# Mutating a minibinder against the R1A-3 NB-ARC domain

The target was the NB-ARC domain of putative late blight resistance protein homolog R1A-3 from Solanum demissum: RMNEEIVGFEDVIENLRKKLLSETKGQDVISIHGMPGLGKTTLANRLYSDRSVVSQFDICAQCCVSQVYSYKDLLLSLLRDAIGDESGSRELPDNELADMLRKTLLPRRYLILVDDVWDNSAWDDLRGCFPDVNNRSRIILTTRHHEVAKYASVHSDPLHLRMFYEDESWKLLEKKVFGEQSCSPLLKDVGLRIAKLCGKLPLSIVFVAGTLSEMEKEVEC

The starting design was a 74-residue minibinder: DMLSSMKMMHRMLLSKLKNRKDPEAEALKQRHRDLLREVEAAEAAGDDDEEREESLFRGFQAAVADTAMYYANQ

The site was a largely helical, hydrophobic surface running from target Arg193 to Met215, with the loop residue Pro36 alongside. The binder met it with helices 1 and 3. Binder Met2, Ser5, Phe57 and Phe60 gathered around target Leu197, while binder Leu13, Lys16, Thr67, Ala68 and Tyr71 lay against target Phe207. Lys16 also formed a salt bridge with target Glu214.

Every structure and outcome here was computed, and none was measured. Each mutant was compared with the template, meaning the best design up to that point.

## Asp1 to Asn and Val64 to Ile

Binder Asp1, at the chain's tip, became Asn, and Val64 in helix 3 became Ile. Asp1 had grazed target Arg193, and Val64 had only just reached target Ser204, Phe207 and Val208.

Against the starting design, the mutant was predicted to bind better, and it became the template. Asn1 still only grazed Arg193, whereas Ile64 settled against Ser204. Its extra methyl group may have filled a gap, but this comparison could not separate the two mutations.

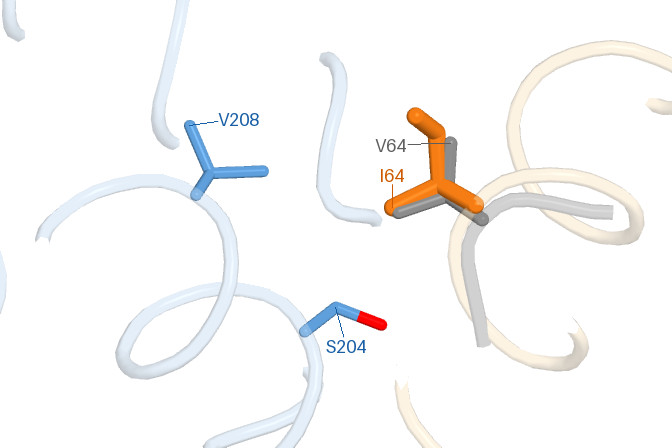
Val64 to Ile, with the old side chain in gray, the new one in orange, and target Ser204 and Val208 in blue. Each close-up shows one of several predicted models, with close polar atoms joined by dashes; the description keeps to bonds found in a majority of the models.

## Ile64 to Trp and Ala65 to Trp

Two neighbours in binder helix 3 both became Trp. Ile64 had rested on target Ser204, and Ala65 had brushed target Leu201 and Ser204.

Predicted affinity went sharply down, and the template was kept. No reliable arrangement of the complex emerged. Two indole rings probably needed more room than this closely fitting face offered, though neither could be blamed individually.

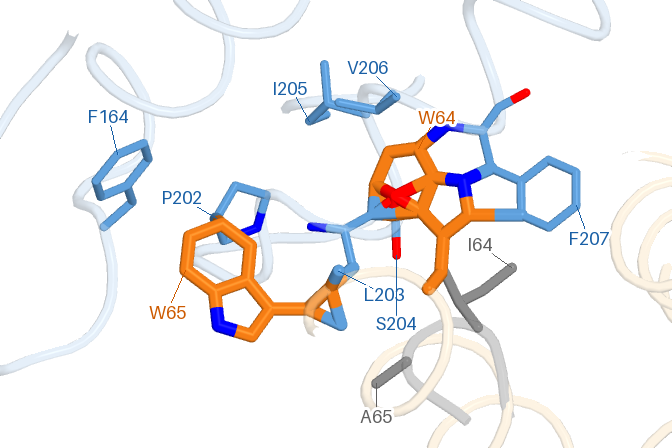
Ile64 to Trp and Ala65 to Trp, with target residues including Leu203, Ser204 and Phe207.

## Ala65 to Gln

Binder Ala65, in light contact with target Leu201 and Ser204, was changed on its own to Gln.

Under this mutation, predicted affinity hardly moved, so Ala65 stayed. The longer side chain did lie against Leu201. The cost of ordering a flexible, polar group may have cancelled whatever that contact offered.

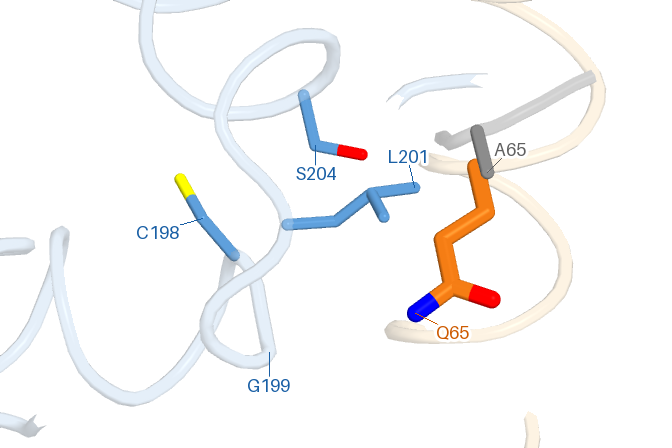
Ala65 to Gln, with target Cys198, Gly199, Leu201 and Ser204.

## Ala68 to Asp

Binder Ala68 in helix 3, nestled against target Leu203 and Phe207, became Asp.

The change was computed to be strongly destabilizing for binding and was dropped. The binder could not be placed with confidence. A likely reason was that a carboxylate pays heavily for leaving water, and these hydrophobic neighbours offered no hydrogen bonds in return.

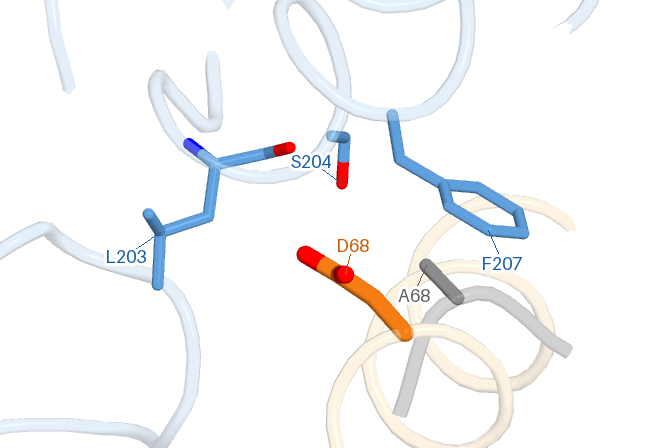
Ala68 to Asp, with target Leu203, Ser204 and Phe207.

## Ile64 to Val

Binder Ile64, which sat against target Ser204, was returned to Val while Asn1 remained.

Relative to the template, predicted binding was slightly worse, and Ile64 was retained. Val64 again made only glancing contact with target Ser204, Phe207 and Val208. This suggested a small benefit from the extra methyl group in this particular sequence.

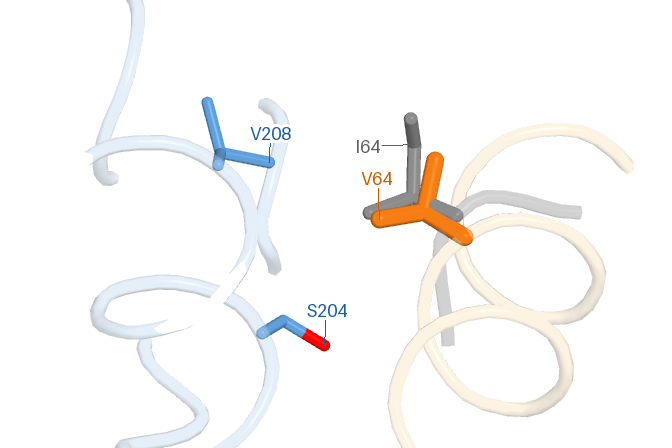
Ile64 to Val, with target Ser204 and Val208.

## Phe57 to Met

Binder Phe57 in helix 3, whose ring leaned on target Leu197, became Met.

Predicted affinity went up, and Met57 joined Asn1 and Ile64 in the template. Met57 kept the Leu197 contact and also reached target Lys196, while binder Met9 gained a contact with Leu197. A flexible hydrophobic chain may have followed this surface more closely than a rigid ring could.

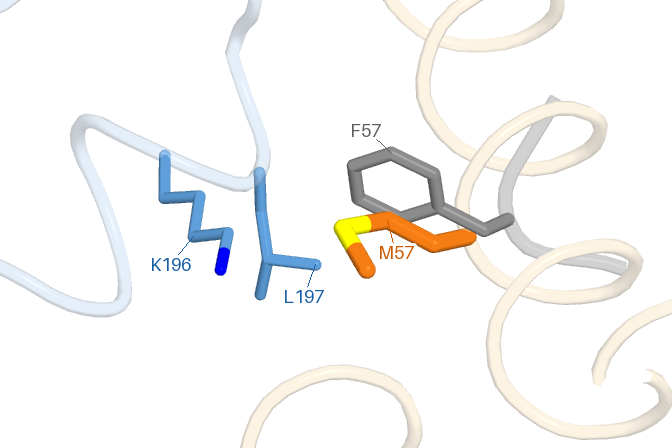
Phe57 to Met, with target Lys196 and Leu197.

## Asn1 to Ile

Binder Asn1, which skimmed target Arg193, was replaced by hydrophobic Ile.

With this mutation, modelled affinity probably moved downward, so Asn1 stayed. Ile1 made similarly faint contact. Binder Ser5 traded a hydrogen bond to Arg193 for simple packing, Met9 lost target Leu197, and Met2 gained target Lys196. Any penalty may have come from these indirect shifts along helix 1.

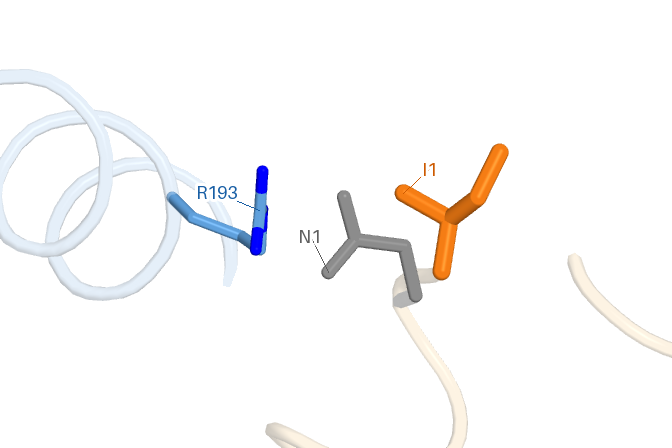
Asn1 to Ile, with target Arg193.

## Met69 to His

Binder Met69 in helix 3, which lay across target Pro36 and Leu203, became His.

The prediction judged this destabilizing for binding, and Met69 was kept. His69 scarcely reached either partner. Binder Ala72 picked up a contact with Leu203, but Met9 lost target Leu197. The shorter, more polar ring seemed a poorer cover for this hydrophobic patch.

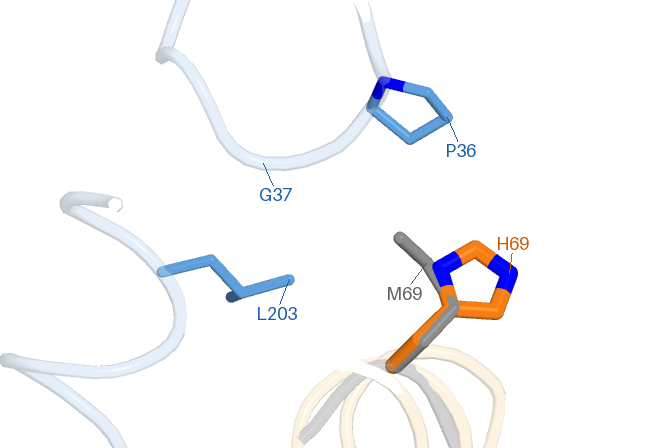
Met69 to His, with target Pro36, Gly37 and Leu203.

## Thr67 to Pro

Binder Thr67, a helix 3 residue resting on target Phe207, became Pro.

The mutant was predicted to bind worse than the template and was set aside. Pro67 met target Pro36 instead. Binder Met8 gained target Ile194 and Cys221, and Asn1 gained a backbone hydrogen bond with target Arg193. However, binder Lys16 lost its salt bridge, Met9 lost target Leu197, and Ile64 lost target Val208. Proline lacks the amide hydrogen that a helix relies on, so it may have distorted helix 3 and shifted the interface.

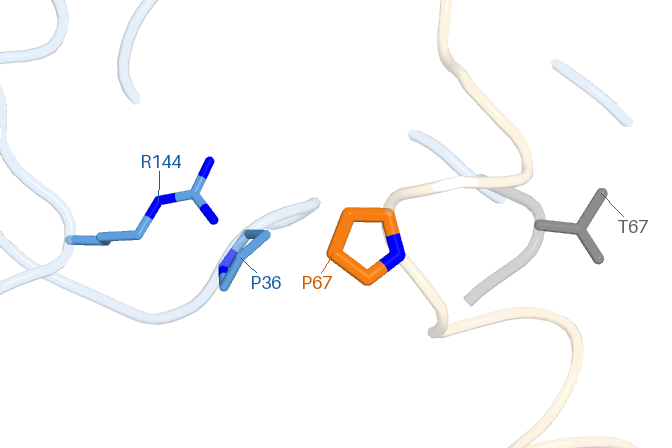
Thr67 to Pro, with the old binder overlaid on the new pose beside target Pro36 and Arg144.

## Asn1 to Ser

Binder Asn1, at the fringe of target Arg193, was shortened to Ser.

Predicted affinity stayed about flat, and the template was unchanged. Ser1 formed a hydrogen bond to Arg193. At a mobile chain end, where water competes for both partners, such a bond was probably worth little.

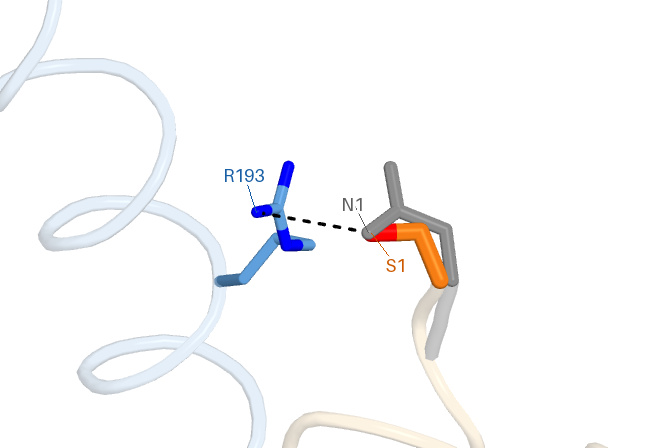
Asn1 to Ser, with target Arg193.

## Asn1 to Glu and Met9 to Trp

Binder Asn1 became Glu, and Met9 in helix 1 became Trp. Asn1 had brushed target Arg193, while Met9 had fitted among target Ile194, Leu197 and Val208.

Under this pair, predicted affinity fell steeply, and neither mutation was kept. The modelled placement was too uncertain to interpret. Crowding by Trp9 was a plausible cause, but an effect of Glu1 could not be excluded.

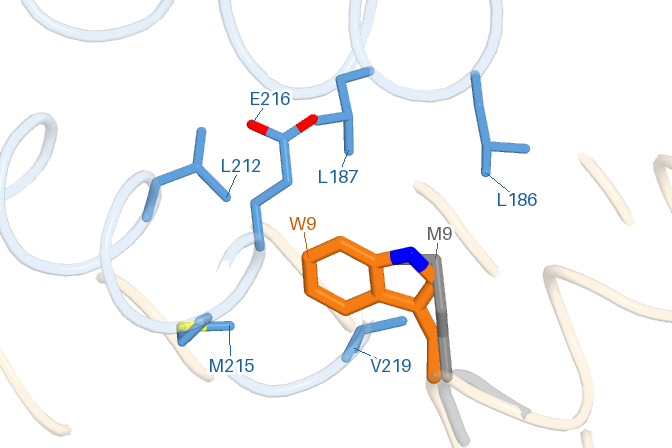
Met9 to Trp, with the old binder overlaid on the new pose and target residues including Leu187, Leu212 and Met215.

## Gln61 to Ile

Binder Gln61 in helix 3 became Ile. The glutamine had hydrogen-bonded to the backbone of target Lys196 and lain against target Leu197 and Gly199.

The computed verdict was a large loss of binding, so Gln61 remained. The binder adopted a different pose, with Ile61 against target Arg193 and Ile194. An Ile side chain cannot form hydrogen bonds, which suggested that the glutamine's amide had helped hold the binder in register.

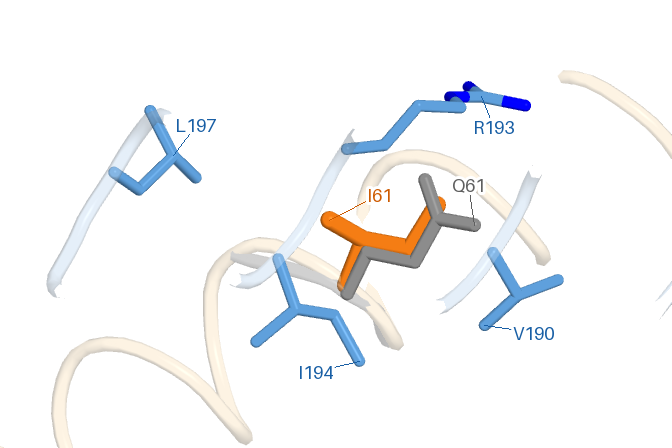
Gln61 to Ile, with the old binder overlaid on the new pose beside target Val190, Arg193, Ile194 and Leu197.

## Ile64 to Val alongside Met57

Binder Ile64, now touching both target Ser204 and Val208, was changed to Val in the template carrying Met57.

Compared with that template, predicted binding was slightly better, and Val64 was carried forward. It now sat against target Phe207. The same mutation had been slightly unfavorable alongside Phe57, so Met57 may have altered how helix 3 was seated. Small preferences like this can depend on the rest of the sequence.

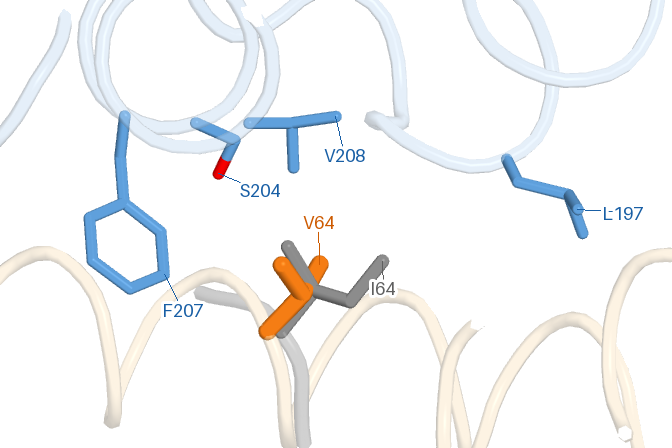
Ile64 to Val, with target Leu197, Ser204, Phe207 and Val208.

## Asn1 to Ser alongside Val64

Binder Asn1, still grazing target Arg193, was changed to Ser in the template carrying Val64.

Predicted affinity remained roughly level, and Asn1 was kept. This time Ser1 only brushed Arg193. Serine had thus been neutral both with and without the hydrogen bond, consistent with that bond mattering little.

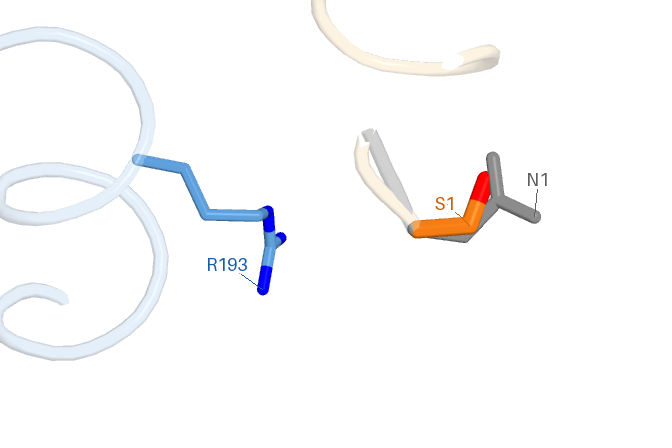
Asn1 to Ser, shown beside target Arg193.

## The best design and what the predictions favored

The best design carried Asp1 to Asn and Phe57 to Met, with position 64 back at Val. It was predicted to bind far better than the start, and its interface was modelled with moderate confidence.

Its sequence was: NMLSSMKMMHRMLLSKLKNRKDPEAEALKQRHRDLLREVEAAEAAGDDDEEREESLMRGFQAAVADTAMYYANQ

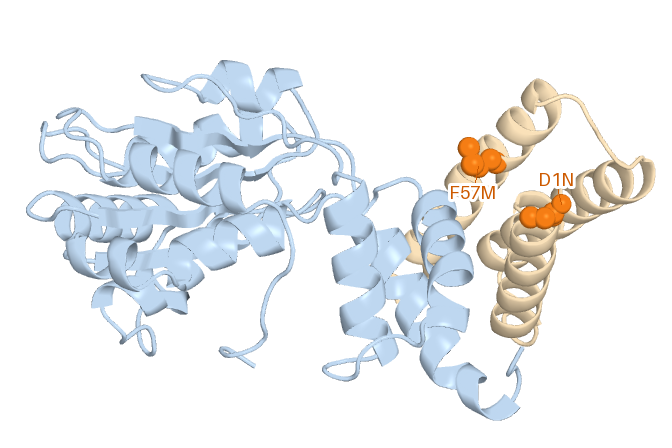
The whole final complex, with the target in pale blue, the binder in pale orange, and the changed side chains Asn1 and Met57 as orange spheres.

The predictions favored hydrophobic cover around target Leu197 and Phe207. Binder Met2, Met6, Met57 and Phe60 covered Leu197, with flexible Met preferred to Phe at 57. Binder Leu13, Lys16, Val64, Thr67, Ala68 and Tyr71 surrounded Phe207, where a small nonpolar residue suited 68 and either Val or Ile suited 64. Binder Met9 and Met12 extended the packing along the target helices, and Met69 covered target Pro36 and Leu203.

Among polar residues, the clearest preference was for binder Gln61, bonded to the target backbone. The best design also paired binder Ser5 with target Arg193 and binder Lys16 with target Glu214, though neither position was mutated. Asn and Ser served about equally at position 1.

The predictions disfavored a negative charge at binder position 68, Pro at 67, Ile at 61 and His at 69. Trp at 9, or at 64 and 65, also looked risky, although it was tried only in double mutants.